# Antibody Fv mutations at the surface of a DUF982 domain-containing protein

The target is a DUF982 domain-containing protein from Phyllobacteriaceae, and the sequence used may represent one domain of it.

Target sequence: MYAAQFALPVRLIMRTGEPVTEIYSAEEALDLLMAWPTQEGPIFNRALESCLAASAEPMLAEDARRYFVAFANASGLMARDVPLDSLYENGELKPLYR

The site is a mostly helical surface with hydrophobic, polar and charged side chains. The binder is an antibody Fv.

Starting design: VH: QVQLVQSGAEVKKPGSSVKVSCKASGGRLKFYNISWVRQAPGQGLEWMGWIYPLIGNTNYAQKFQGRVIITADESSNTAYMELNSLKSEDTAVYYCAKDASVDVIDGKLEFILALEIWGQGTMVTVSS VL: DIVLTQTPLSLPVSLGDQASISCRSSQSLLHSDGNTYLHWYLQKPGQSPKLLIYKVSNRASGVPDRFSGSGSGTDFTLKISRVEAEDLGVYFCSQADDNDRRTFGAGTKLELK

In silico complex, binder last:
Amino acid sequence: MYAAQFALPVRLIMRTGEPVTEIYSAEEALDLLMAWPTQEGPIFNRALESCLAASAEPMLAEDARRYFVAFANASGLMARDVPLDSLYENGELKPLYR
Amino acid sequence: QVQLVQSGAEVKKPGSSVKVSCKASGGRLKFYNISWVRQAPGQGLEWMGWIYPLIGNTNYAQKFQGRVIITADESSNTAYMELNSLKSEDTAVYYCAKDASVDVIDGKLEFILALEIWGQGTMVTVSS
Amino acid sequence: DIVLTQTPLSLPVSLGDQASISCRSSQSLLHSDGNTYLHWYLQKPGQSPKLLIYKVSNRASGVPDRFSGSGSGTDFTLKISRVEAEDLGVYFCSQADDNDRRTFGAGTKLELK
Repeated sequence: MYAAQFALPVRLIMRTGEPVTEIYSAEEALDLLMAWPTQEGPIFNRALESCLAASAEPMLAEDARRYFVAFANASGLMARDVPLDSLYENGELKPLYR
Repeated sequence: QVQLVQSGAEVKKPGSSVKVSCKASGGRLKFYNISWVRQAPGQGLEWMGWIYPLIGNTNYAQKFQGRVIITADESSNTAYMELNSLKSEDTAVYYCAKDASVDVIDGKLEFILALEIWGQGTMVTVSS
Repeated sequence: DIVLTQTPLSLPVSLGDQASISCRSSQSLLHSDGNTYLHWYLQKPGQSPKLLIYKVSNRASGVPDRFSGSGSGTDFTLKISRVEAEDLGVYFCSQADDNDRRTFGAGTKLELK
């Protein structure tokens, strides 16, 4: 079990039609980033940097989660059927957009 | 604390190449990125590019694209900058620097994106 | 690339003077993440540059409080409230942009009259 656990996993679809992949920690997110085929651009870099920092300082896990989610969104990986828990940010319900 | 120690001064002829090393101590290169910056005599600072040693990806300034190659070797904890097709205007001090990506401020992660720790510099002289 | 224009290029002072150095960018430095990655470095004679101020107004570790940074958008200022001998050298502004590239100003030499 990794030390930099996320409060809520990040839910990804790695390939169309495959089961959801759940990422539970900054260390697991880092593993994905290290294997990613296009390792470039500021969104990738911030995800890499934050997950690397969190792997050394687990208190940064939730910050790293935010940047990793941004990467996943930009890469089209986020699962469309998100659990209700993913509507929360830092324990608070996110504003709903019209 | 991380320290960066660079290789010694070099004298080169036009048309040749130079490869400058930057060895880290007090920490592992894989935990941060390394920028290269040069300074011609009496001139300002010029950013050349950076590398994330953990994965080996690079970003080069457009001026140096095609002439510069930045690499890193995890086993020796050393980054390298190679500049090809040298000209007299490439005479400069070449610095490596730890590019400070993050810090923790008030319990929150903050991106800094500044050159926090610099090597001592390597003089490269290009003359015929 | 973003161009940073520093003024003055040379700033003669007496010890104890207040000093002010300007850095103007060719476009807004407001990053897409809401931060402004405008930094100041001091290069003392014969030394490597050292980080002085990061993200406009934050002093790096060990930097005295006589140094202050301010500004936004395209106009930034470094002030030294009371110049000391160890403050002499060349000051550079620098920025990190949305493409993770860096540029530097040409530098301002702080020197004795």

Binder residues carry the prefix H: (heavy chain) or L: (light chain), and target residues carry none. Numbering is sequential along each chain. All structures and changes in binding are computed, not measured. Each variant is built on the running best, initially the starting design, and compared with it.

## 1. H:S101K, H:V104T, H:L109P and H:F111L

With these CDR-H3 mutations, the Fv is expected to be a much weaker binder. H:Leu109 originally packs against Ser50, Leu60 and Asp63 and forms a backbone hydrogen bond to Asp63, while H:Phe111 lies against Arg46, Glu49 and Tyr67. The variant docks differently, with H:Thr104, H:Pro109 and H:Leu111 shifted toward Met34, Leu48 and Leu52, and H:Lys101 grazing Tyr2. Proline lacks a backbone NH and restricts loop shape, which may contribute.

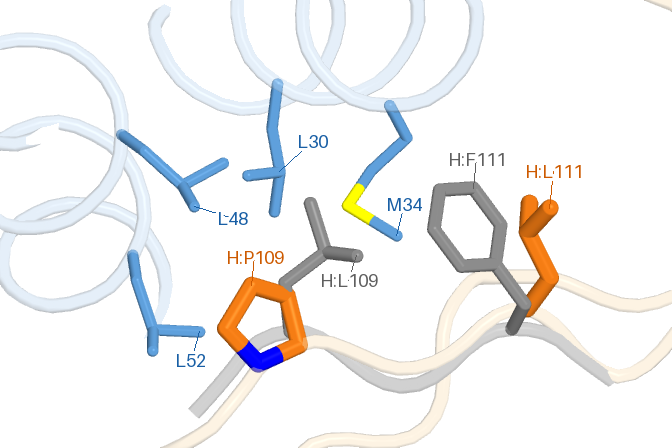
H:L109P and H:F111L near Met34, Leu48 and Leu52, with the old binder laid onto the new pose (old side chains gray, new ones orange, target residues blue). Here and below, any dashes link polar atoms that lie close in one sampled model; the discussion ignores those that don't recur across predictions.

## 2. H:Y52Q

This CDR-H2 mutation is expected to give a stronger binder, and the variant becomes the running best. H:Tyr52 packs against Asn45, Leu48 and Glu49 and hydrogen-bonds to Glu49, whereas the smaller glutamine packs only against Leu48. However, H:Asn33 now hydrogen-bonds to Glu49, and H:Phe31 reaches Ala56. These neighboring gains may compensate for the missing ring.

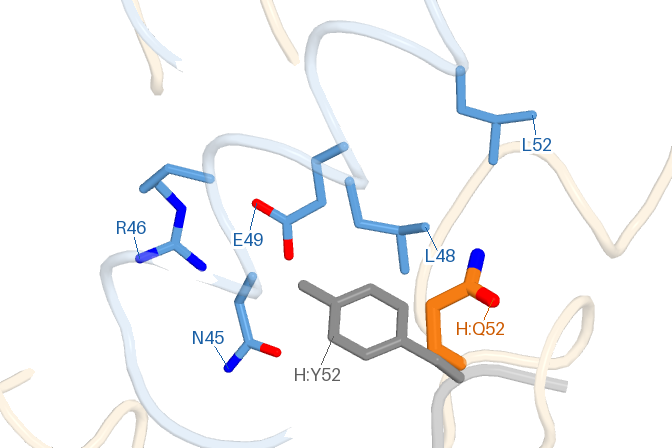
H:Y52Q with Asn45, Leu48 and Glu49.

## 3. H:N33Q, H:L54F, H:L109I and L:D100N

A much weaker binder is expected from this combination. H:Gln33 loses the hydrogen bond to Glu49. In CDR-L3, neutral L:Asn100 gives up the aspartate's salt bridge with Arg46, hydrogen bond to Asn45 and packing against Pro42, although L:Asp33 now pairs with Arg46. H:Phe54 and H:Ile109 keep their predecessors' contacts and add Leu30 and Ala64, respectively, so the polar losses are the more plausible cause.

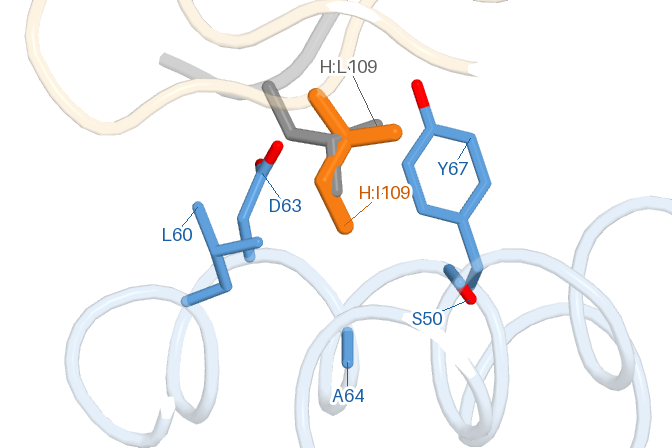
H:L109I with Ser50, Leu60, Asp63 and Ala64.

## 4. H:K30R, H:Q52Y and L:A96M

The resulting Fv is expected to be a stronger binder and takes over as the running best. Restored H:Tyr52 regains its packing and replaces H:Asn33 as the hydrogen-bond partner of Glu49. H:Arg30 has no stable target contact, and L:Met96 only brushes Arg46.

CDR-L1 also becomes engaged: L:Asp33 forms a salt bridge with Arg46, L:Leu30 packs against the C-terminal Arg98, and L:Ser32 makes a backbone hydrogen bond to Arg98. Since glutamine alone was favored in variant 2, the gain cannot simply be credited to tyrosine.

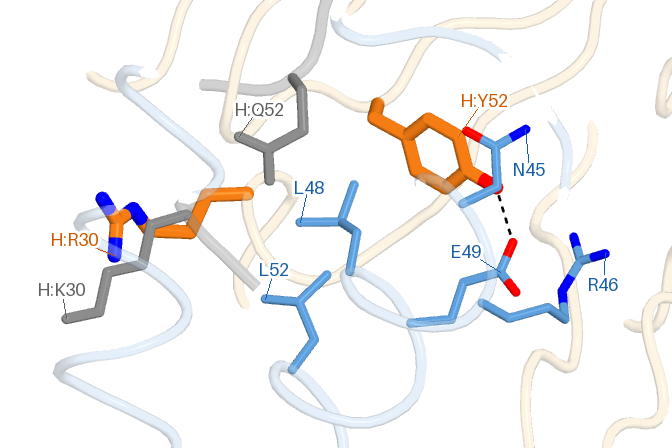
H:Q52Y and H:K30R, shown with Asn45, Leu48, Glu49 and Leu52.

## 5. H:L54G, H:L109I and H:F111L

This variant is expected to be a far weaker binder. No reliable pose emerges, so its contacts are unknown. Glycine removes the side chain that covered Met34 and Leu52, and leucine removes the aromatic ring beside Arg46 and Tyr67. Losing packing in both CDR-H2 and CDR-H3 may leave too little to anchor the Fv.

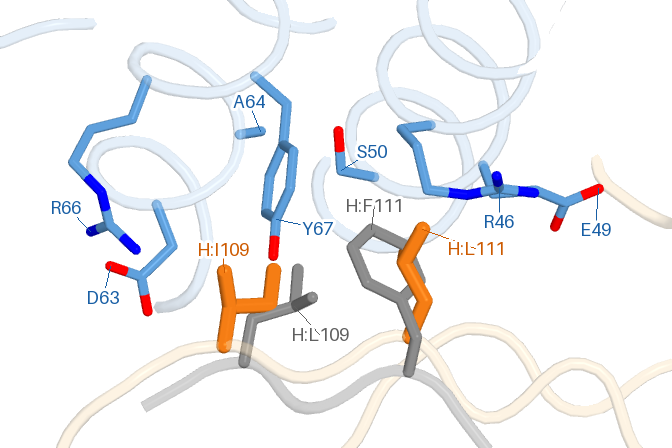
H:L109I and H:F111L with Arg46, Ser50, Asp63 and Tyr67.

## 6. H:Y52S, H:I55S, H:L109N and L:L30Q

Together, these mutations are expected to make a much weaker binder. The model cannot place the Fv with confidence. Polar side chains replace residues that packed against the target, including H:Ile55 against Met34, Gln39, Phe44 and Leu48, and H:Leu109 against Leu60. The loss of buried nonpolar surface is a likely explanation.

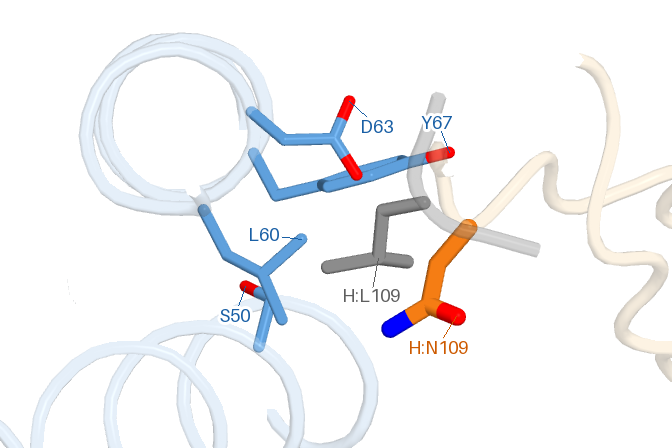
H:L109N with Ser50, Leu60 and Asp63.

## 7. H:L54D

On its own, this CDR-H2 mutation is expected to yield a far weaker binder. Leucine packs against Met34 and Leu52, but aspartate scarcely reaches Met34. Contacts of H:Val102 with Ala53 and of CDR-L1 with Arg98 also disappear. A short carboxylate is costly to strip of water and probably finds no compensation on this hydrophobic patch.

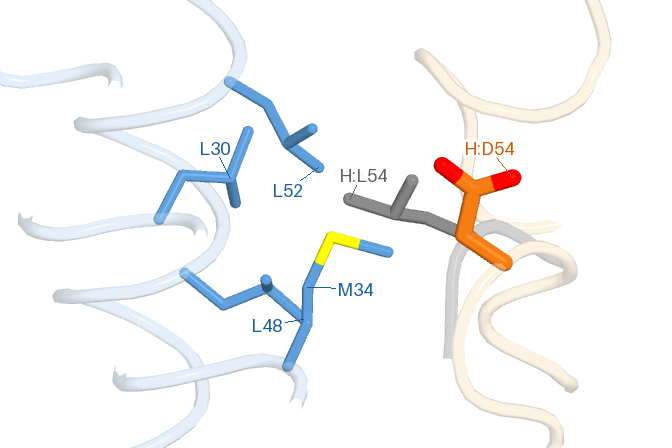
H:L54D with Leu30, Met34, Leu48 and Leu52.

## 8. H:L54R

Arginine at the same position is expected to produce a weaker binder, though the drop is smaller than with aspartate. H:Arg54 still packs against Met34 and Leu52, so lost contacts do not explain the result. Its long aliphatic stem may partly substitute for leucine, while its charged tip remains poorly suited to nonpolar surroundings.

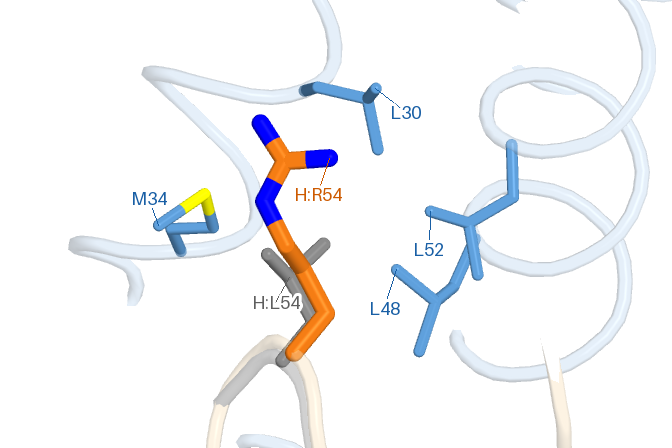
H:L54R with Leu30, Met34, Leu48 and Leu52.

## 9. H:L54V, H:L113D and L:S32W

The expectation for this set is a weaker binder. H:Val54 retains Met34 and Leu52 with a smaller side chain. In CDR-H3, where H:Leu113 made only glancing contact, H:Asp113 forms a salt bridge with Arg46 but lies near the like-charged Glu49, as H:Asp99 now does. L:Trp32 packs against Pro42 and Arg46, while CDR-L1 releases Tyr97 and Arg98. Charge repulsion or lost packing could outweigh the new interactions.

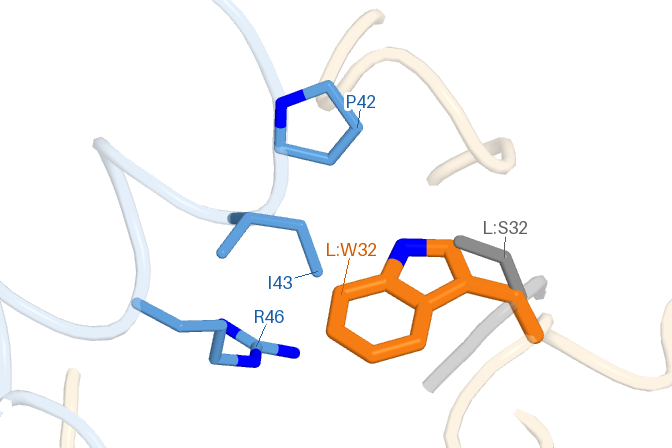
L:S32W with Pro42, Ile43 and Arg46.

## 10. H:I55L, H:V104I and L:L30H

This Fv is expected to be about as strong a binder as the running best, which is retained. H:Leu55 touches the same residues as isoleucine, and H:Ile104 adds Met59 to the existing Leu60 contact. L:His30 and L:Ser32 no longer hold Arg98. The conservative heavy-chain mutations appear tolerated, although small gains and losses may cancel.

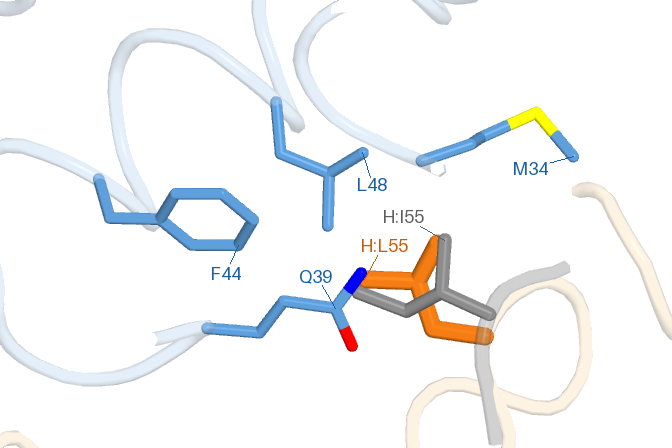
H:I55L with Met34, Gln39, Phe44 and Leu48.

## 11. L:L30Y

Essentially no change in binding is expected from this CDR-L1 mutation, and it is not carried forward. L:Tyr30 packs against Arg98 as leucine did and adds a hydrogen bond involving the backbone. Chain ends are often mobile, which may explain why the extra interaction brings no evident benefit.

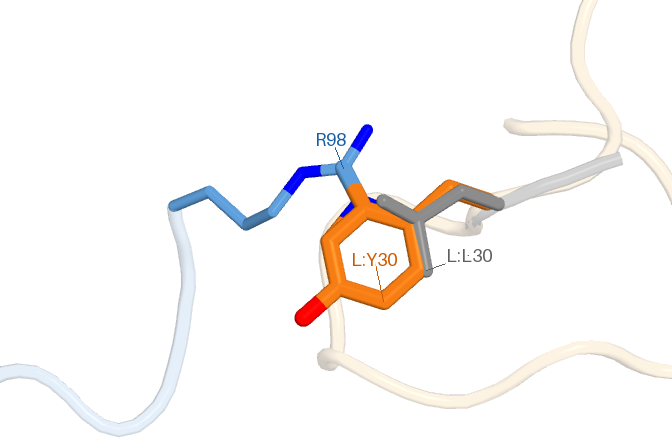
L:L30Y with Arg98.

## 12. H:Y52Q, H:L113N and L:L30V

These mutations are expected to leave the Fv a much weaker binder. H:Gln52 loses the tyrosine's hydrogen bond and only skims Leu48 and Leu52. H:Asn113 hydrogen-bonds to Arg46 and Glu49, but L:Val30 leaves Arg98 and L:Asp100 leaves Pro42. Unlike in variant 2, no hydrogen bond from H:Asn33 appears. The value of H:Y52Q may depend on context, or the other mutations may be responsible.

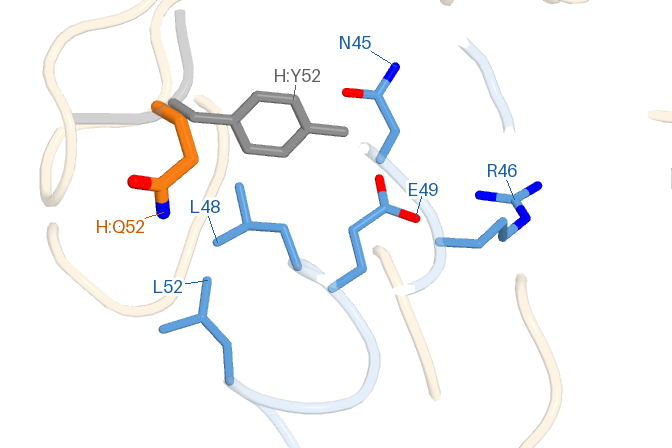
H:Y52Q with Asn45, Leu48, Glu49 and Leu52.

## 13. H:L54I, H:I55V, H:A100L and H:L113E

A stronger binder is expected, and this variant becomes the running best. H:Ile54 adds Leu30 and Leu48 to the Met34 and Leu52 contacts, while the smaller H:Val55 gives up only Phe44. H:Leu100, like the alanine before it, makes no lasting target contact. H:Glu113 forms a salt bridge with Arg46, and H:Ser101 and H:Val102 pack against Glu49.

The improvement comes despite H:Glu113 and H:Asp99 lying near Glu49, and despite CDR-L1 releasing Tyr97 and Arg98. Variant 9 shares these features and the salt bridge, so broader hydrophobic packing or glutamate's longer reach may make the difference. Neither is tested in isolation.

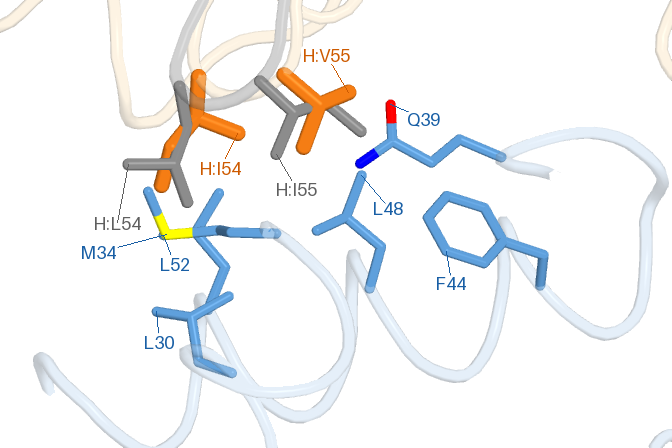
H:I55V and H:L54I with Leu30, Met34, Phe44, Leu48 and Leu52.

## 14. H:Y52F, H:V55Y, H:N57Q and H:F111G

The Fv carrying this set is expected to be a far weaker binder. Its placement is too uncertain to assign contacts. Phenylalanine lacks the hydroxyl available to Glu49, tyrosine may crowd the space valine occupied, and glutamine may disturb the hydrogen bond from H:Asn57 to the Gln39 backbone. Glycine also removes the ring that packed against Arg46, Ser50 and Tyr67.

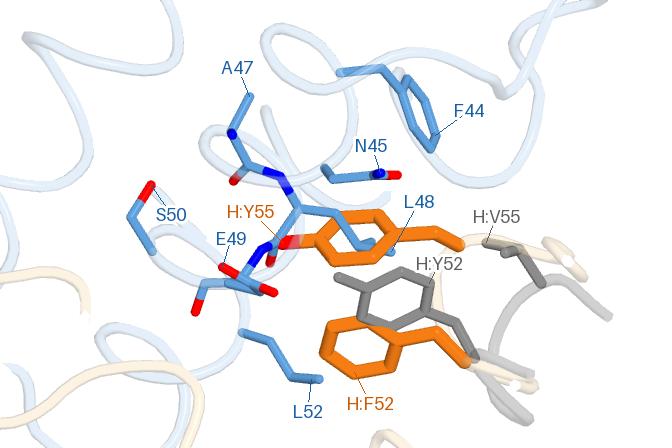
H:V55Y and H:Y52F near Phe44, Asn45, Leu48 and Glu49, with the variant laid onto the earlier design's pose.

## 15. H:N57L, H:D99H, H:V102M and H:F111V

This combination is expected to give a much weaker binder. No dependable pose is found. H:Leu57 has no side-chain donor for the Gln39 backbone, H:Met102 adds length beside Glu49 and Ala53, and H:Val111 offers less surface than phenylalanine. Any relief from removing the negative charge of H:Asp99 near Glu49 appears insufficient.

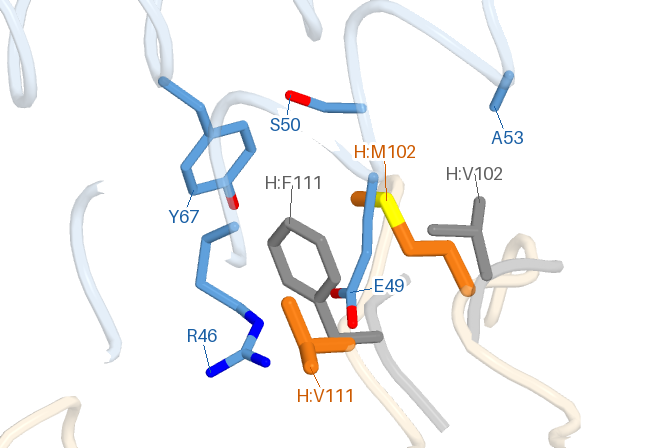
H:V102M and H:F111V near Arg46, Glu49, Ala53 and Tyr67, with the variant laid onto the earlier design's pose.

## The best design and what the target wants

Variant 13 is the best overall. It has a confidently modelled interface and is expected to be a much stronger binder than the starting design. It carries H:K30R, H:L54I, H:I55V, H:A100L, H:L113E and L:A96M.

Final design: VH: QVQLVQSGAEVKKPGSSVKVSCKASGGRLRFYNISWVRQAPGQGLEWMGWIYPIVGNTNYAQKFQGRVIITADESSNTAYMELNSLKSEDTAVYYCAKDLSVDVIDGKLEFIEALEIWGQGTMVTVSS VL: DIVLTQTPLSLPVSLGDQASISCRSSQSLLHSDGNTYLHWYLQKPGQSPKLLIYKVSNRASGVPDRFSGSGSGTDFTLKISRVEAEDLGVYFCSQMDDNDRRTFGAGTKLELK

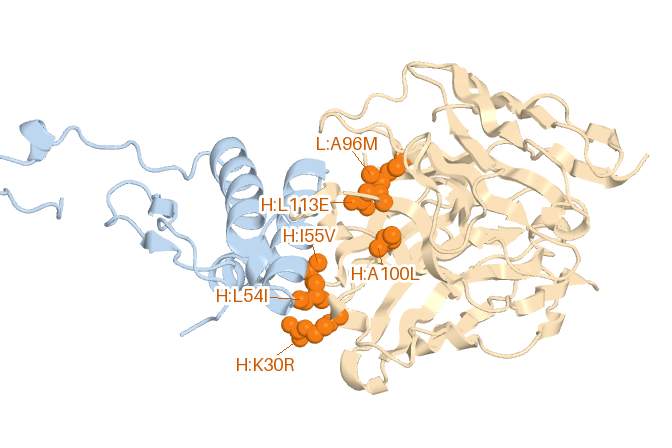
The final complex, with the target pale blue, the binder pale orange and side chains that differ from the start as orange spheres.

The predictions favor aliphatic side chains at H:54 and H:55, covering the patch formed by Leu30, Met34, Leu48 and Leu52. Avoiding charge at H:54, especially aspartate, is the most directly supported lesson. Nearby, they favor H:Tyr52 hydrogen-bonded to Glu49, although glutamine serves in one background, and H:Asn57 bonded to the Gln39 backbone.

In CDR-H3, they favor aliphatic residues at H:104 and H:109 against Leu60, a backbone hydrogen bond from H:109 to Asp63, and phenylalanine at H:111 against Arg46 and Tyr67. Every variant altering H:109 or H:111 is predicted to bind far more weakly, though always with other mutations present.

Around Arg46, the favored design places the acidic side chains of H:Glu113, L:Asp33 and L:Asp100, accepting some proximity to Glu49. Contacts with the target's C-terminus appear dispensable, and the predictions argue against shrinking several packing residues or making them polar at once.